Designing a minibinder against a SPASM domain protein

The target is a 4Fe4S-binding SPASM domain-containing protein from Eubacteriales.

Target sequence: MDDDLWYCPATEKEIDWGLCWEYCFVDIGGPIDTAYELKRWIEVTKKFNDIKEFHKVCEKCIHCQWTN

Starting binder sequence: SSLSKEERIEFVRKALNGYWDRKKKESKKIMDKAKENPESVEELFIEATDEIVEEARRDFPEEEDREVVEEFEKNQYAAKDRLIRIAKKKAAS

Modelled complex:
Amino acid sequence: MDDDLWYCPATEKEIDWGLCWEYCFVDIGGPIDTAYELKRWIEVTKKFNDIKEFHKVCEKCIHCQWTN
Amino acid sequence: SSLSKEERIEFVRKALNGYWDRKKKESKKIMDKAKENPESVEELFIEATDEIVEEARRDFPEEEDREVVEEFEKNQYAAKDRLIRIAKKKAAS
């Protein structure tokens, strides 16, 4: 039962484990469509300078299992 | 065949996305197993990644695809290293 959603403090919306995983690996090529969408979102919202700064929030997230 | 070089690169990258979806699903299964048997996790990630890389090479053996496939391989091994590091950190805590 992996339908659980949680609040992602980086994107400020509810996500599941699969999208969380995808966000964590966009920096090394990962899922292309997700990488494009996230990079565009960062550019438009200006909440982060780059994906590296986005990932710093993920590193402190109690839900994220995929950060380095 | 009638694709430009850039269209071919995009086609191959899109096709390789299926392997990223497989990597994601395998990561979940292996990391869940780490809770019960953390000693096996490194080998499982190595095996899963080697299989993905071997299959991708088989799917796209042509010289024109080599650069994009090698980029994919590099990224797959980087993801493996990151996942192993994460699994070891969780086992130590």

All structures and binding outcomes here are computed predictions, and none has been checked by experiment.

Step 1 mutates K to F at position 25, in the binder's first helix, and is predicted to strengthen binding. The lysine has no lasting contact with the target, whereas the phenylalanine rests against target W17. An aromatic ring suits the broad face of a tryptophan, which probably explains the gain. Binder K89 also picks up a hydrogen bond to the backbone of target N68. This variant becomes the parent sequence, on which further mutations are made.

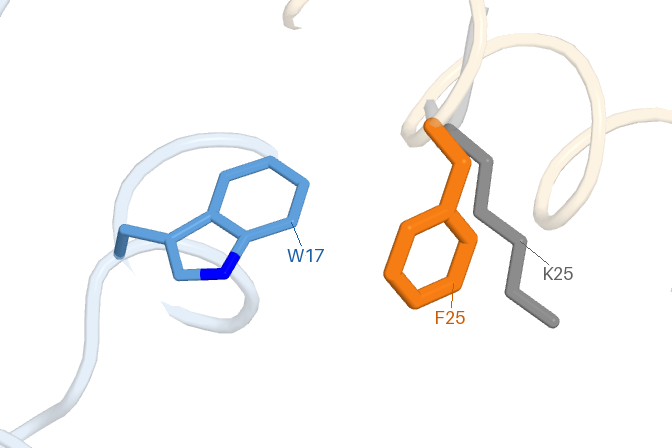
K to F at binder position 25 beside target W17, with the old side chain in gray, the new one in orange and the target in blue. Here and below, any dashes link polar atoms that lie close in one sampled model; the text follows the consensus of the predictions, so the two can differ.

Step 2 combines F to Y at position 25, S to I at 27, M to S at 31 and L to M at 83. By the model, the result is far less likely to bind. In the parent sequence these residues lie against an aromatic surface formed by target W17, W21, F25 and W66. The variant cannot be placed reliably on the target, so its contacts are unknown and no single mutation can be blamed. The parent sequence stays.

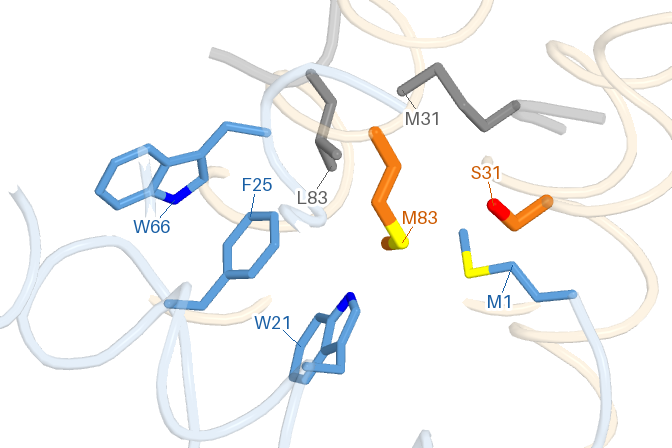
L to M at binder position 83 and M to S at 31, with target W21, F25 and W66.

Step 3, S to T at position 27 in the first helix, is predicted to weaken binding greatly and is dropped. The serine sits against target W21, while the threonine only grazes target W21 and W66. Although new contacts form elsewhere, binder M31 leaves target W66 and binder N75 loses its hydrogen bond to the backbone of target I28. Threonine adds just a methyl group, so there may be little room for a branched side chain here.

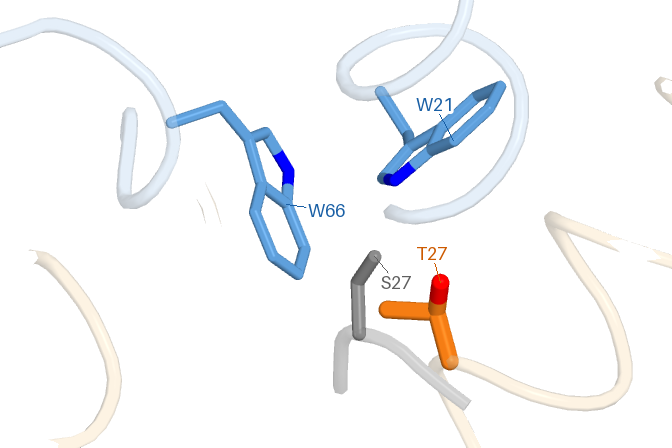
S to T at binder position 27, with target W21 and W66.

Step 4 changes W to H at position 20, also in the first helix, and the design is much less likely to bind, by the model. The tryptophan spans target W21 and the target loop from G29 to P31. Histidine still touches that loop and hydrogen-bonds to its backbone, but no longer reaches target W21, which binder S27 also loses. The larger ring seems valuable because it bridges both surfaces. The parent sequence keeps W20.

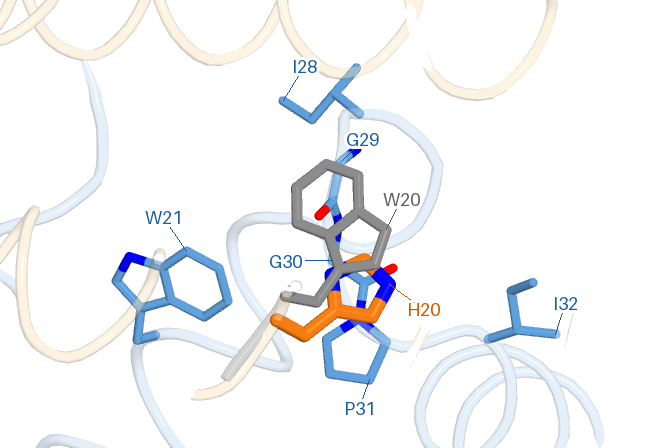
W to H at binder position 20, with target W21 and I28 through I32.

Step 5 brings together K to Y at position 28, N to Y at 75, A to I at 79 and R to Y at 82. The set is predicted to weaken binding severely and is discarded. In the parent sequence, K28 touches target W17 and W66, while the other residues, on the third helix, meet the target between C24 and I28. No dependable binding arrangement emerges for the variant. Crowding and lost polar bonds are both plausible causes.

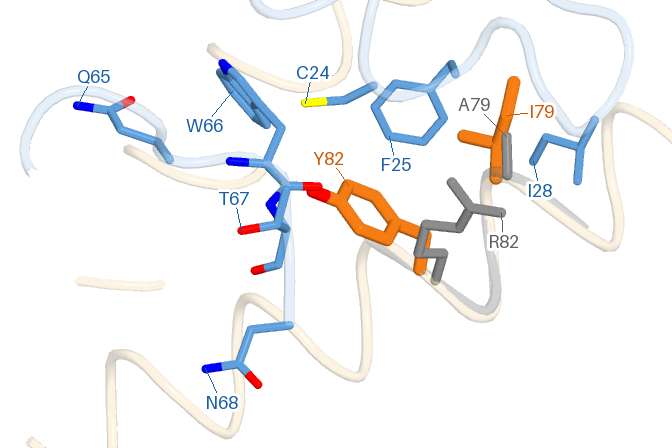
R to Y at binder position 82 and A to I at 79, overlaid on the parent's pose, with target C24, F25, I28 and W66.

Step 6 mutates L to Y at position 16, D to Y at 21, K to M at 23 and Y to H at 77. This variant is more likely to bind, by the model. Binder D21 puts a negative charge near target E22; the tyrosine removes that charge and leans on target P31. Binder M23 touches target W21 as the lysine does, and positions 16 and 77 have no stable target contact before or after. Hydrogen bonds also appear from binder S27 to target W21 and from binder K90 to the backbone of target Q65. Relief of repulsion may contribute, but no mutation is tested alone. All four pass into the new parent sequence.

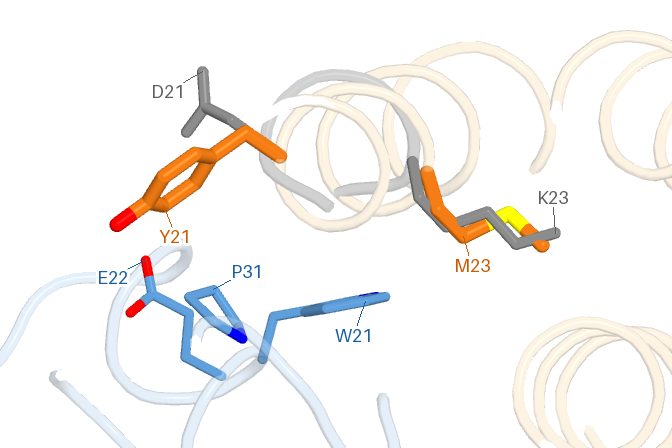
D to Y at binder position 21 and K to M at 23, with target W21, E22 and P31.

Step 7, K to R at position 89 in the third helix, leaves predicted binding about the same. The lysine lies against target N68, while the arginine hydrogen-bonds to the backbone of target T67. Either long, positive side chain apparently serves beside this loop, and the parent sequence retains lysine.

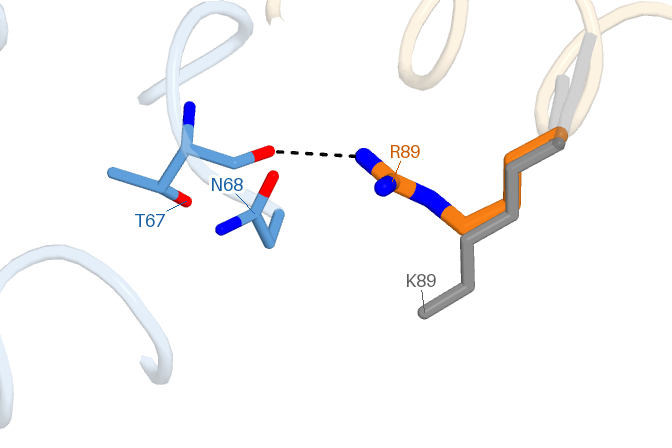
K to R at binder position 89, with target T67 and N68.

Step 8 changes I to V at position 86, a turn earlier in that helix, and is predicted to weaken binding. Isoleucine contacts target W66 and T67, and the shorter valine shifts to target Q65 and W66. Binder S27 and M31 lose target W66, and binder F25 loses target W17. Removing one carbon may therefore alter how the first helix sits too. The isoleucine stays.

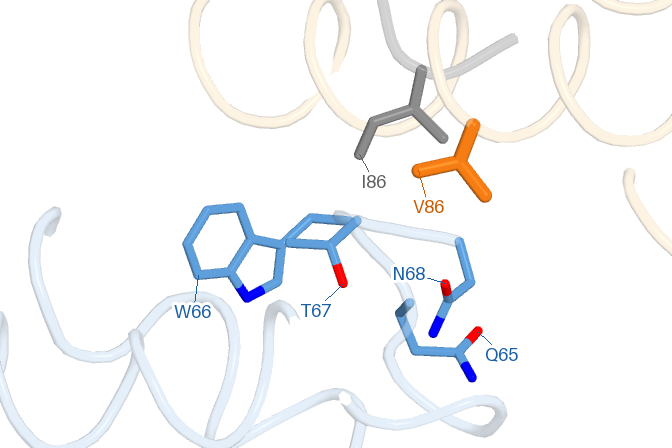
I to V at binder position 86, with target Q65 through N68.

In step 9, the mutations are E to Q at position 10, K to T at 24, K to D at 28 and K to Q at 89. By the model, they make the design far less likely to bind. In the parent sequence, K24 and K28 form salt bridges with target E22 and D2, E10 hydrogen-bonds to target Y36, and K89 touches target N68. The variant has no trustworthy pose to inspect. Removing lysines and adding an aspartate probably suits this acidic target poorly, though the individual effects cannot be separated. None is kept.

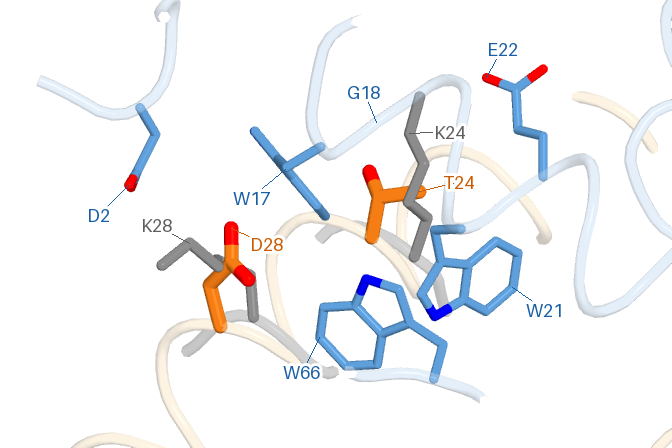
K to T at binder position 24 and K to D at 28, overlaid on the parent's pose, with target D2, W17, W21 and E22.

Step 10, R to I at position 82 in the third helix, is predicted to weaken binding sharply. The arginine lies along target F25 and I28, hydrogen-bonds to the backbone of target C24 and forms a salt bridge with target D27. Isoleucine keeps only the contact with target F25, and the first helix loses some of its packing against target W17 and W66. The site appears to reward both the length and the charged tip of arginine, which is retained.

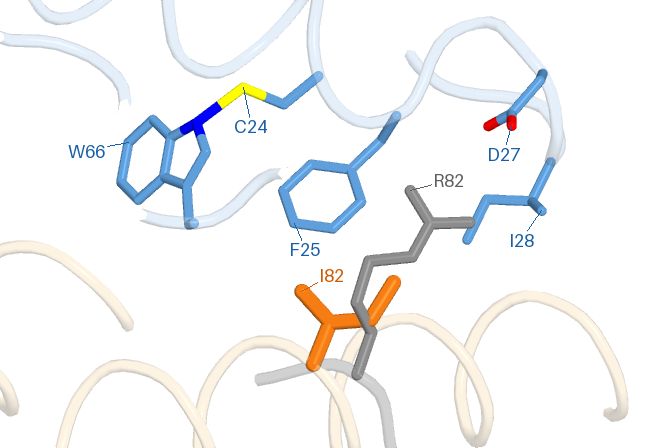
R to I at binder position 82, with target C24, F25, D27 and I28.

Step 11 combines E to L at position 10, Y to D at 21, F to K at 25 and R to I at 82. The variant is less likely to bind, by the model, and is set aside. The first three mutations give up contacts with target Y36, P31 and W17, respectively. Binder I82 touches target F25 and W66 but lacks the arginine's polar bonds. The setback is milder than with I82 alone, so effects do not simply add. New contacts from binder W20 and L83 might compensate, but the contacts offer no firm explanation.

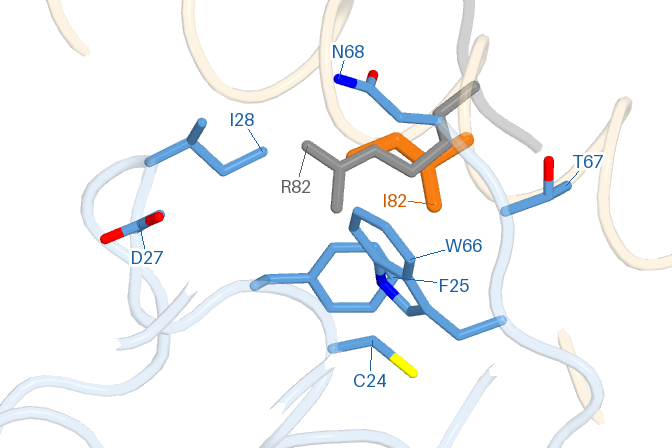
R to I at binder position 82, with target C24, F25, D27, I28 and W66.

Step 12 makes K to E at position 14, K to R at 24, R to H at 82 and L to T at 83. Together they are predicted to weaken binding greatly. Binder position 14 has little contact to lose, and R24 preserves the salt bridge with target E22. Binder H82 bonds to the backbone of target W66 but loses target C24 and D27, and neither it nor binder T83 touches target F25. Those losses are a plausible cause, though not isolated here. The parent sequence is unchanged.

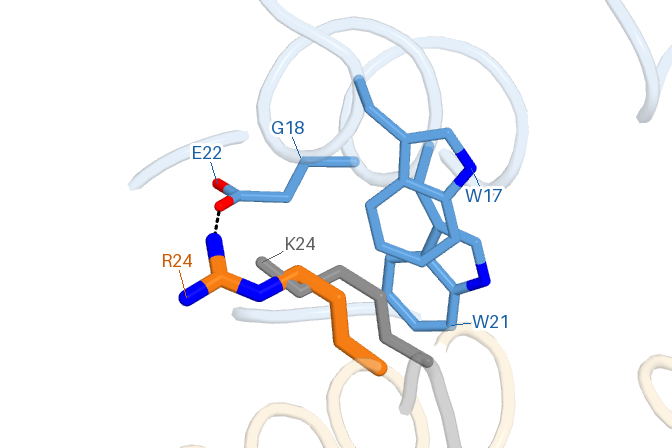
K to R at binder position 24, with target W17, G18, W21 and E22.

Step 13 mutates L to E at position 44, and the design is about as likely to bind as before, by the model. This position is on the second helix, where neither side chain engages the target, which probably explains the tolerance. Binder R13 loses touch with target I32 at no evident cost. The mutation is not carried forward.

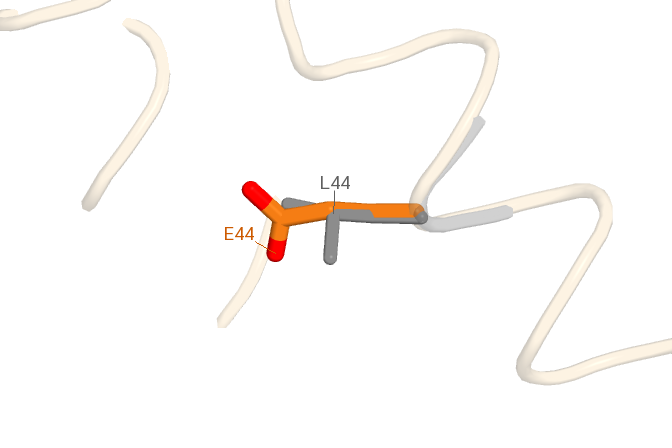
L to E at binder position 44, with no target residue near enough to draw.

Step 14, I to L at position 86, is predicted to weaken binding. Leucine trades target W66 and T67 for target Q65, and the distant binder residues E10, R13 and N17 lose some packing. Leucine matches isoleucine in size and valine shares its branching, yet both lose target T67, suggesting that size and shape matter together. I86 remains in the parent sequence.

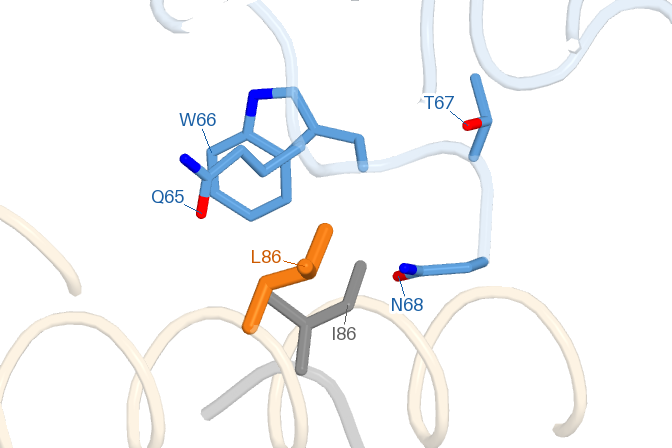
I to L at binder position 86, with target Q65 through N68.

With R to L at position 82, step 15 gives a design less likely to bind, by the model. Like isoleucine in step 10, leucine touches only target F25 and cannot supply the salt bridge or hydrogen bond. Its penalty is smaller, perhaps because the rest of the interface stays intact. The arginine is kept.

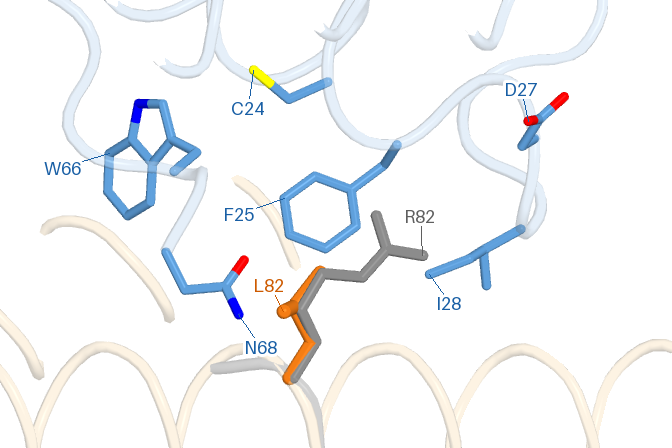
R to L at binder position 82, with target C24, F25, D27 and I28.

Step 16 joins E to G at position 10, N to E at 17, K to A at 24 and S to T at 27. This combination is predicted to weaken binding greatly and is dropped. Binder G10 loses target Y36, binder A24 loses the salt bridge with target E22, and binder T27 loses target W21. Binder E17 gains a hydrogen bond to the backbone of target D33 but brings a like charge close to it. Given step 3, threonine could account for much of the decline.

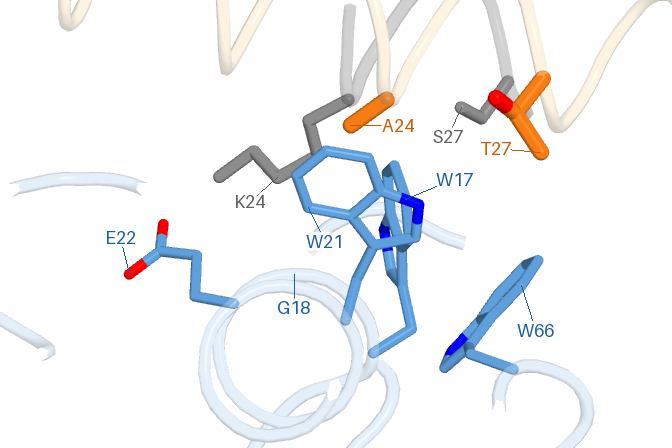
K to A at binder position 24 and S to T at 27, with target W17, W21, E22 and W66.

The best design overall is the parent sequence from step 6, carrying Y16, Y21, M23, F25 and H77. By the model, it is far more likely to bind than the starting binder, and its interface is confidently predicted.

Final binder sequence: SSLSKEERIEFVRKAYNGYWYRMKFESKKIMDKAKENPESVEELFIEATDEIVEEARRDFPEEEDREVVEEFEKNQHAAKDRLIRIAKKKAAS

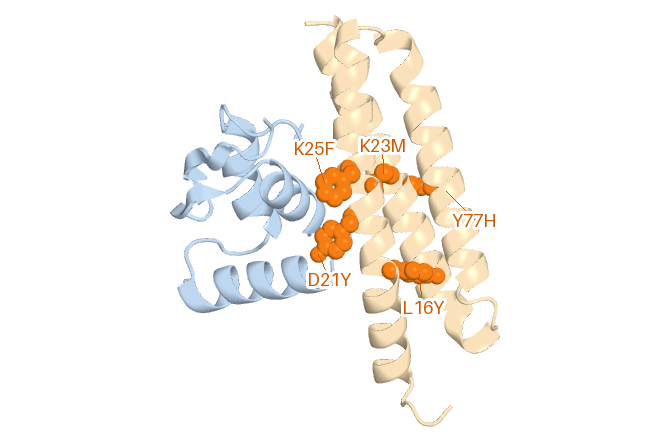
The final complex, with the target in pale blue, the binder in pale orange and side chains that differ from the start as orange spheres.

The predictions favor a binder that covers the target's aromatic residues and offers positive charges to the acids around them. On the binder's first helix, that means a large ring at W20 bridging target W21 and the nearby loop, an aromatic F25 against target W17, and a small S27 beside target W21. Binder K24 and K28 pair with target E22 and D2. Binder Y21 and M23 belong to a favored combination, though their separate worth is unknown.

On the third helix, the predictions favor R82 for its reach to target C24 and D27, and I86 for its fit against target W66 and T67. Binder N75 adds a hydrogen bond to the target backbone, and the nonpolar A79 and L83 cover target F25. Binder positions 44 and 89 tolerate the single mutations tried. The model argues against branching at binder position 27, a smaller ring at 20, a hydrophobic replacement at 82 and even close substitutes at 86. Less directly, it also disfavors negative charges near the target's acidic residues.